The target was A-type ATP synthase subunit F from a Candidatus Bathyarchaeota archaeon.

Target sequence: MARIAVIADRDTAVYFRLAGIKDSYSVKDSQEAERKLIEISQNTEIAVIIIAERLAEEIQHVITKISEKRLYPLIISVPDKHGPIPRKIDPIAELIKRTVGVEIKVE

Starting minibinder: QFPYLKRILDLAKMFLDKANEGGGSPKTKKEIRLMAKLFQLLQSFLRARHDKEEAKETLEKIEKFKDDFEKDEKLKKFFDAIIDLVEDLLKQQ

Modelled complex:
């Protein structure tokens, strides 16, 4: 039987565990998330991986590589307990983009 | 907690149910690919929702799949649930 796994902060992982997801893993940062993602992506019983949005943003390149190889696992992101990222563009968002080397003219 | 986590979990369960139906038939594999592509568009929407114009473009891409999901009751339920979630997220402040 195919299963769902979760990789997230503690509170989000607990929510999914209480919702019945046995393979719900709490990780502290994106490095742990990447290691866990690679590990469970090799488990053929896991067809869906839900990952916290904050973690996914920092390892999108890994998510893309796993997803382009085959249909399973499907990897999707969800907002964590801090809610969605603000909807408007602001100077703080620009600073974050500079850290990843992407330049976008905001006008 | 993000109030739509249950809805995303329900979508994931719909995908899982389709994957577990598998007999390996070409029809079933096509349906799974369609669902996976729509889920990927939902993920793109979730990443882009802070930019209204990018989010709208992603919604338009999702809407172009409507006809592909109309023929089967499970596919239609999945598509409708994704559209409902996207629309609710667009209305949220």
């Amino acid at each position: 039987m195919a299963r769902i796994a979760v990789i997230a902060d503690r509170d989000t992982a607990v929510y999914f565990r209480l919702a019945g997801i046995k393979d719900s893993y709490s990780v502290k940062d994106s490095q742990e998330a990447e290691r866990k993602l690679i590990e469970i992506s090799q488990n053929t019983e896991i067809a869906v991986i839900i990952i916290a949005e904050r973690l996914a943003e920092e390892i999108q390149h890994v998510i893309t590589k796993i997803s382009e190889k085959r249909l399973y696992p499907l990897i999707i992101s969800v907002p964590d307990k801090h809610g969605p990222i603000p909807r408007k563009i602001d100077p703080i968002a620009e600073l974050i983009k500079r850290t990843v080397g992407v330049e976008i003219k905001v006008e | 907690q993000f109030p739509y986590l249950k809805r995303i979990l329900d979508l994931a369960k719909m995908f899982l149910d389709k994957a577990n139906e598998g007999g390996g038939s070409p029809k079933t594999k096509k349906e799974i690919r369609l669902m996976a592509k729509l889920f990927q568009l939902l993920q793109s929407f979730l990443r882009a929702r802070h930019d209204k114009e990018e989010a709208k473009e992603t919604l338009e891409k999702i809407e172009k799949f409507k006809d592909d999901f109309e023929k089967d009751e499970k596919l239609k339920k999945f598509f409708d649930a994704i559209i409902d979630l996207v629309e609710d997220l667009l209305k949220q402040q």

All structures and binding outcomes here were computed predictions, not measurements.

## Trial 1: Leu5Ile, Arg33Ile, Arg49Glu

After Leu5Ile, Arg33Ile and Arg49Glu, the binder was predicted to bind more loosely, and the starting design remained the incumbent. In a shifted pose, binder position 5 traded the target's Val78 for Ala19, and position 33 traded Leu71 for Thr99 and Val100. Reversing the charge at loop position 49 removed a salt bridge to target Glu53, a plausible cost, though inseparable from the other changes.

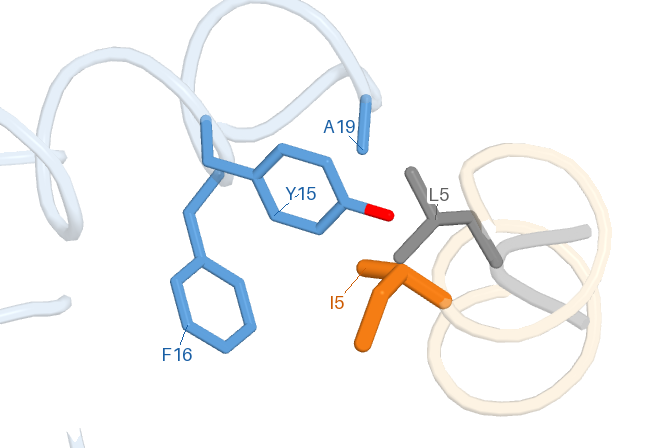
Leu5Ile by target Tyr15, Phe16 and Ala19, with the old side chain gray, the new orange and target residues blue. In every panel, a dashed line is a polar contact in that particular model; the discussion ignores those that don't recur across predictions.

## Trial 2: Arg47Lys

Predicted binding with Arg47Lys held. On the binder's second helix, both side chains only grazed target Glu53, so the swap preserved the charge and apparently disturbed little. The incumbent stayed.

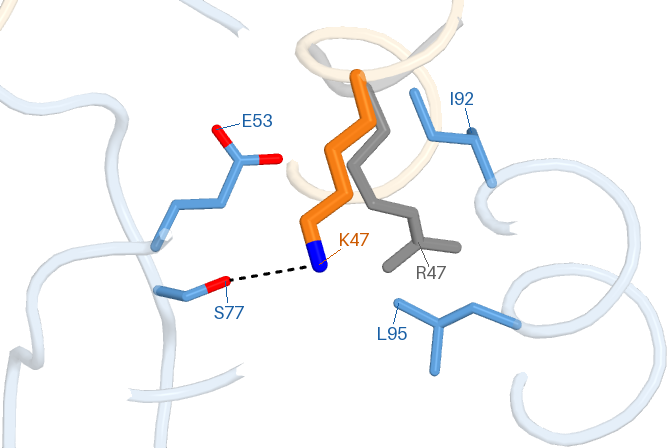
Arg47Lys near target Glu53 and Ser77.

## Trial 3: Gln1Asn

Swapping in Gln1Asn left an equally good binder in the prediction and was not kept. The shorter terminal side chain let go of target Tyr15, while binder His50 picked up target Pro84.

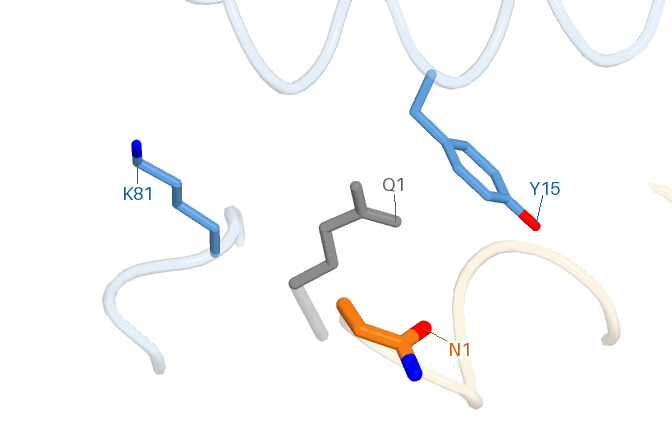
Gln1Asn near target Tyr15 and Lys81.

## Trial 4: Phe2Lys

After Phe2Lys, the binder was expected to bind as before, so the incumbent stood. This N-terminal loop residue went from brushing target Asp80 to brushing Tyr15, probably too peripheral for its chemistry to matter.

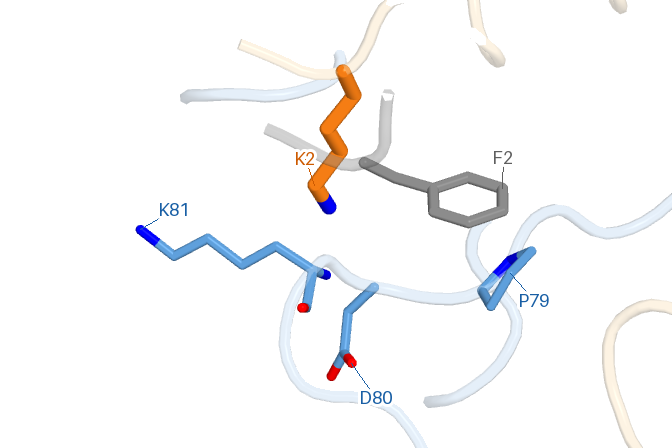
Phe2Lys near target Pro79, Asp80 and Lys81.

## Trial 5: Leu16Trp

Predicted binding with Leu16Trp worsened sharply, and leucine stayed. From the binder's first helix, Leu16 had nestled against target Ala2, Arg3, Ile4 and Ala47. With tryptophan, the binder could not be placed reliably, suggesting that the indole was too bulky for this site.

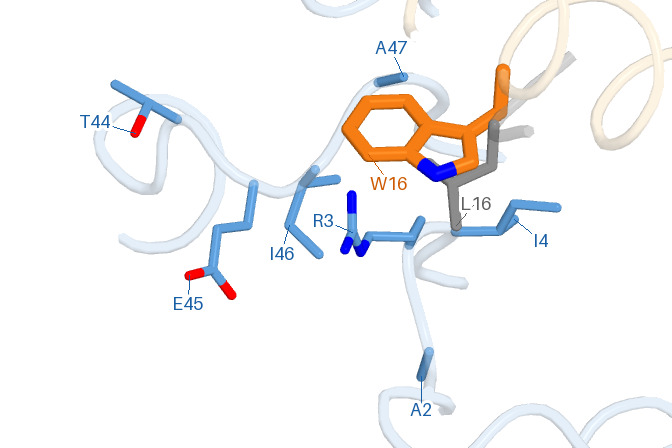
Leu16Trp by target Ala2, Arg3, Ile4 and Ala47.

## Trial 6: Leu16Ile

Introducing Leu16Ile left modelled affinity about the same, and the incumbent was retained. Isoleucine kept leucine's target partners and added Val48, while binder Arg33 lost target Leu71. The site seemed to accept different branching at the same size.

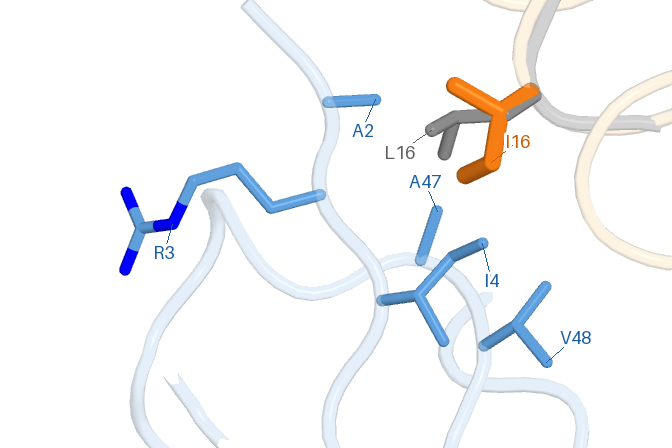
Leu16Ile by target Ala2, Ile4 and Val48.

## Trial 7: Phe2Thr

After Phe2Thr, the binder was predicted to bind much as before. Where phenylalanine had skimmed target Asp80, threonine lay against target Tyr15 and hydrogen-bonded to it through its own backbone. The new contacts brought no evident benefit, and the substitution was dropped.

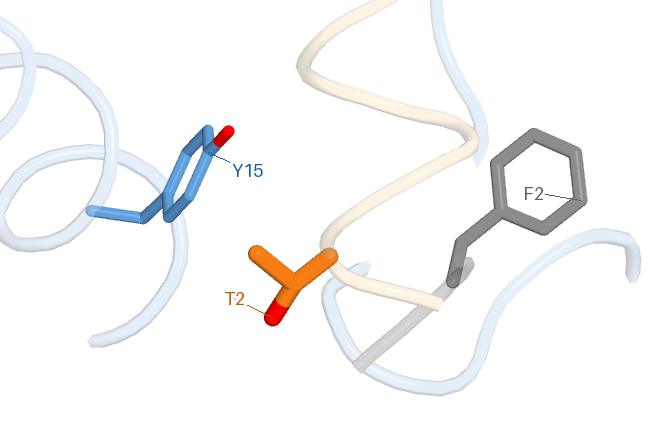
Phe2Thr beside target Tyr15.

## Trial 8: Ser44Leu

Computed binding with Ser44Leu improved, making this the new incumbent. Serine, on the second helix, had no stable partner, whereas leucine just reached target Ile96. The pose shifted, and binder Gln43 gained a hydrogen bond to the backbone of target Ser77. A nonpolar side chain plausibly suited the hydrophobic face of the target helix bearing Ile96, although so light a contact hardly explained the whole gain.

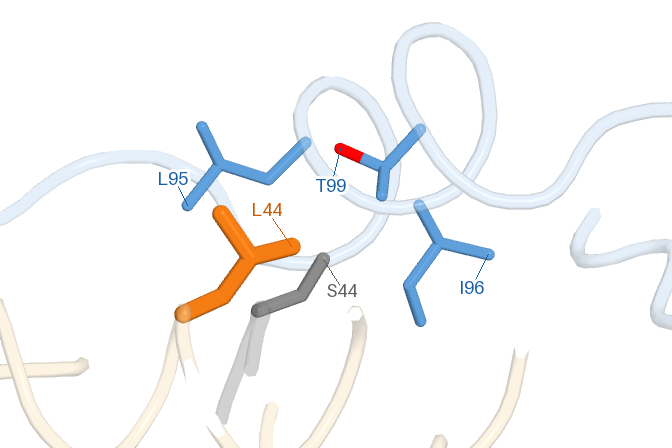
Ser44Leu near target Leu95, Ile96 and Thr99.

## Trial 9: Phe2Leu, Gln43Val, Glu54Phe

Swapping in Phe2Leu, Gln43Val and Glu54Phe left predicted affinity level, and none was kept. Binder position 2 moved from target Pro79 and Pro84 to Asp80 and Lys81. Val43 packed against target Ile76 and Ser77 but could not make glutamine's hydrogen bond, while position 54, on the third helix, stayed unengaged. Gains and losses may have cancelled.

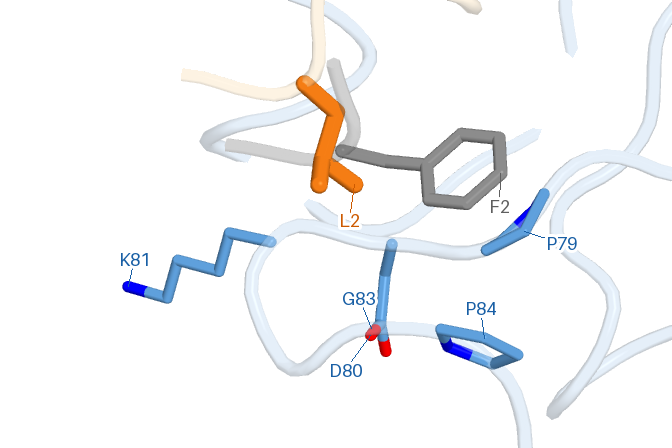
Phe2Leu near target Pro79, Asp80, Lys81 and Pro84.

## Trial 10: Glu57Lys

After Glu57Lys, the binder was expected to bind as well as the incumbent, which stayed. Neither side chain at this third-helix position engaged the target, presumably why reversing the charge mattered little.

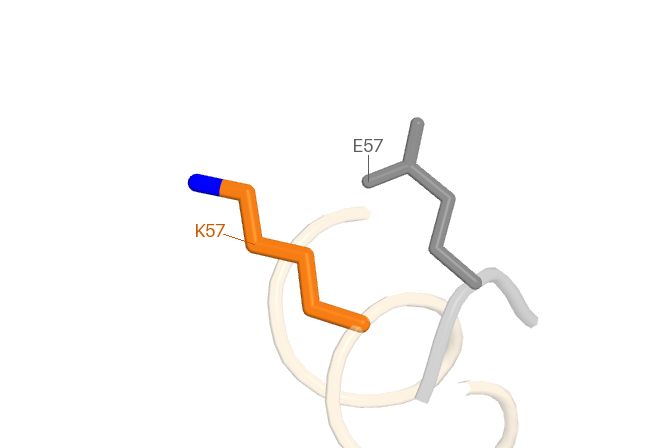
Glu57Lys, with no target residue close enough to draw.

## Trial 11: Phe15Leu, Arg33Ile, Arg47Gln

Modelled binding with Phe15Leu, Arg33Ile and Arg47Gln worsened greatly, and all were discarded. On the first helix, Phe15 had spanned target Val48, Tyr72 and Leu74; leucine reached only Leu74, which binder Phe39 lost and binder Ala36 gained. Ile33 settled on target Leu71, and Gln47 relieved a like-charge approach to target Arg87 and hydrogen-bonded to Glu53. Lost aromatic packing seemed the likeliest cause, though it was not tested alone.

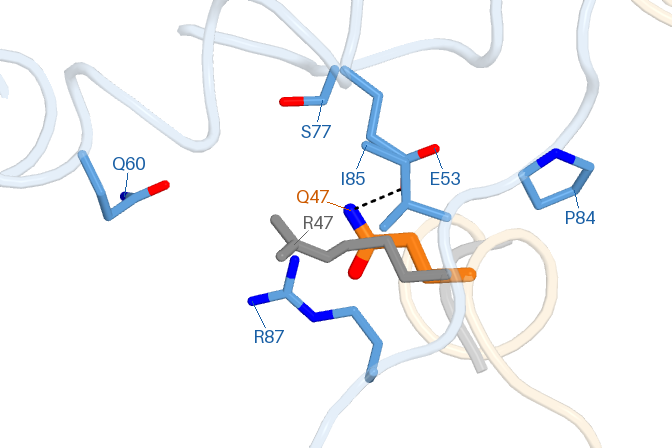
Arg47Gln near target Glu53 and Arg87.

## Trial 12: Lys6Gln

Introducing Lys6Gln gave an equally good binder by prediction, leaving the incumbent in place. This first-helix residue hydrogen-bonded to target Tyr15 through its backbone, which glutamine could supply just as well.

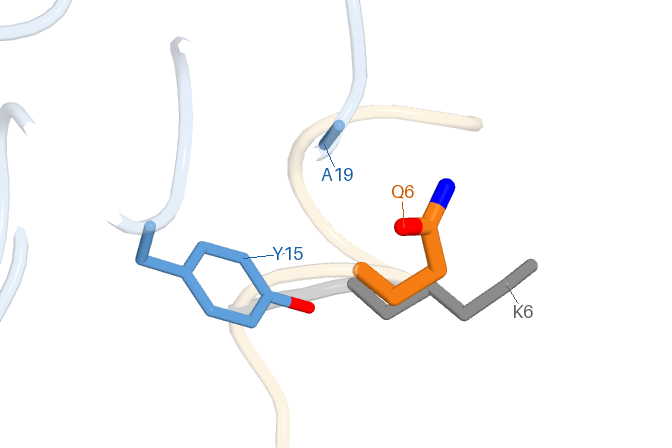
Lys6Gln near target Tyr15 and Ala19.

## Trial 13: Leu16Glu, Arg47Gln, Arg49Tyr

After Leu16Glu, Arg47Gln and Arg49Tyr, the binder was predicted to bind far more loosely, and the incumbent stood. Gln47 and Tyr49 made only glancing contacts. Glu16 retained leucine's target neighbours, Ala2, Arg3 and Ile4, but put a carboxylate on a largely nonpolar patch. The cost of desolvating it may have dominated, although the other substitutions could have contributed.

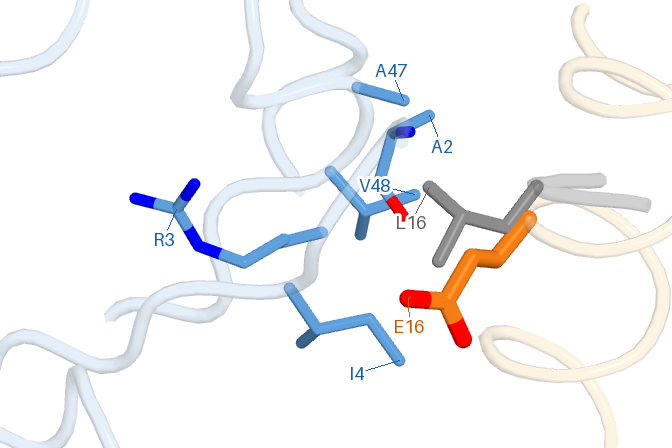
Leu16Glu by target Ala2, Arg3 and Ile4.

## Trial 14: Lys29Leu, Arg33Leu, Leu34Asn

Computed binding with Lys29Leu, Arg33Leu and Leu34Asn worsened, so none was carried forward. Along the binder's second helix, position 29 gave up target Leu71 and position 34 gave up target Ile104, while Leu33 took over both. This reshuffling did not clearly explain the decline.

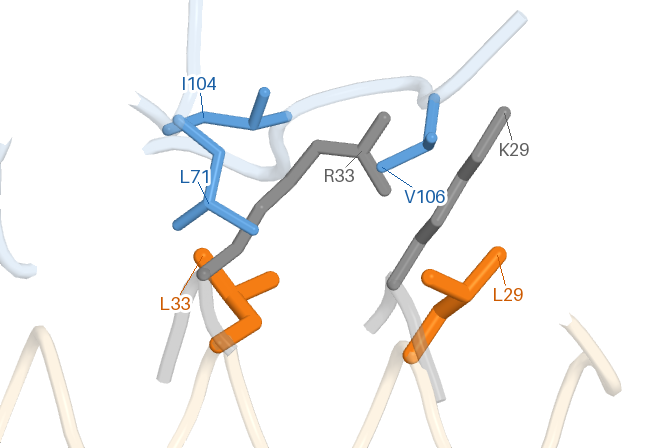
Arg33Leu and Lys29Leu near target Leu71, Ile104 and Val106.

## Trial 15: Gln1Ser, Leu16Val, Leu34Asn

Swapping in Gln1Ser, Leu16Val and Leu34Asn produced a stronger predicted binder, which became the incumbent. Position 1 still skimmed target Lys81, Val16 kept target Ala2, Arg3 and Ile4, and Asn34 released target Ile104. Binder Ala12, Ala36 and Gln43 gained packing against target Ile4, Leu74 and Ser77, respectively. The smaller valine may have let the helices sit closer, but these contacts had also appeared in rejected designs, and no single substitution could be credited.

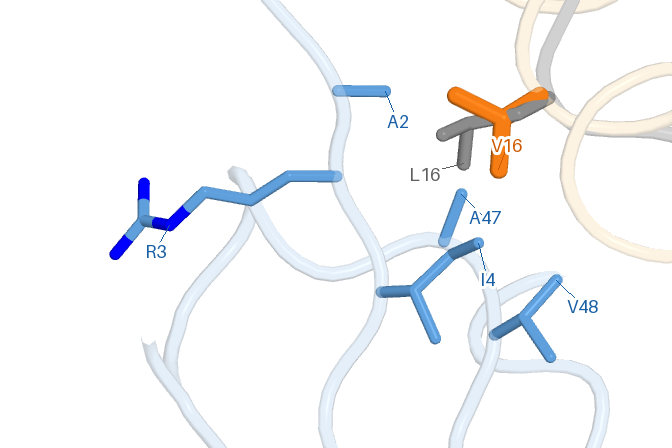
Leu16Val by target Ala2, Arg3 and Ile4.

## Trial 16: Phe39Tyr

After Phe39Tyr, the binder was expected to bind much more loosely, and phenylalanine stayed. The ring on the second helix still lay against target Leu74 and Ile76, but binder Val16 lost target Arg3, and binder Lys37 lost its salt bridge to target Glu103. The added hydroxyl probably fitted poorly against this nonpolar strand surface and unsettled the wider interface.

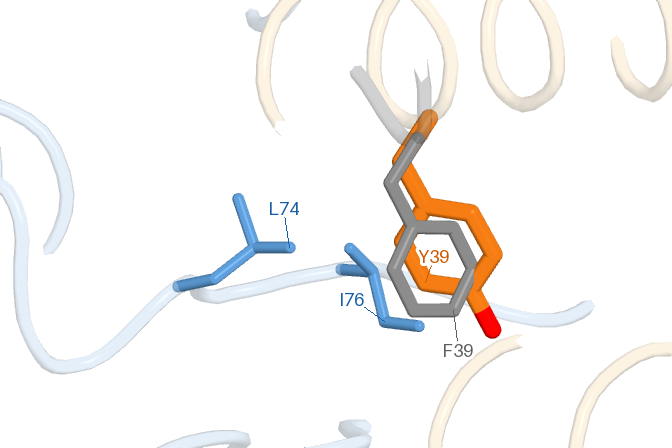
Phe39Tyr against target Leu74 and Ile76.

## The final design

The best design came from trial 15 and carried Gln1Ser, Leu16Val, Leu34Asn and Ser44Leu. It was predicted to bind far better than the start, with a confidently modelled interface.

Final sequence: SFPYLKRILDLAKMFVDKANEGGGSPKTKKEIRNMAKLFQLLQLFLRARHDKEEAKETLEKIEKFKDDFEKDEKLKKFFDAIIDLVEDLLKQQ

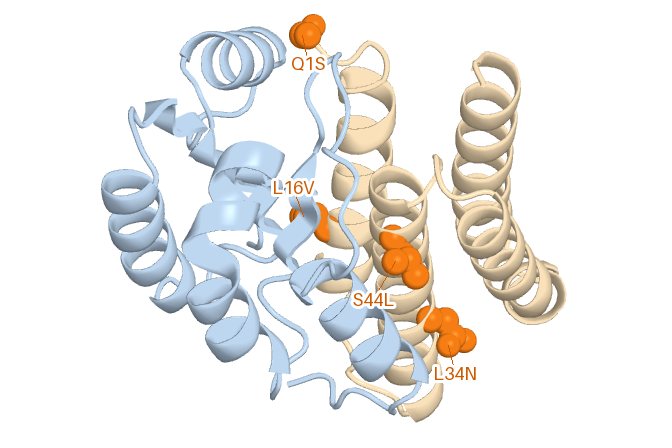
The final complex, with the target pale blue, the binder pale orange and side chains changed from the start as orange spheres.

## What the target wanted

The predictions favored a nonpolar binder face across the target's strands: Leu5 and Ile8 on target Val78, Phe15 on target Val48, Tyr72 and Leu74, and Phe39 on target Leu74 and Ile76. Binder position 16 suited a modest aliphatic side chain (valine, leucine or isoleucine). Position 44 preferred leucine to serine, finally packing against target Ala93, Ile96 and Lys97.

Polar contacts surrounded this core. Binder Asn20 and Gln43 hydrogen-bonded to the target backbone, Arg33 and Lys37 paired with target Glu103, and Arg47 with target Glu53 and Asp90, though none was shown to be essential. Single substitutions at binder positions 1, 2, 6 and 57 made little difference.

The predictions argued most directly against tryptophan at binder position 16 and a hydroxyl on Phe39. Less certainly, since the evidence came from combined substitutions, they also disfavored an acidic residue at 16 or 49 and the loss of the aromatic ring at 15.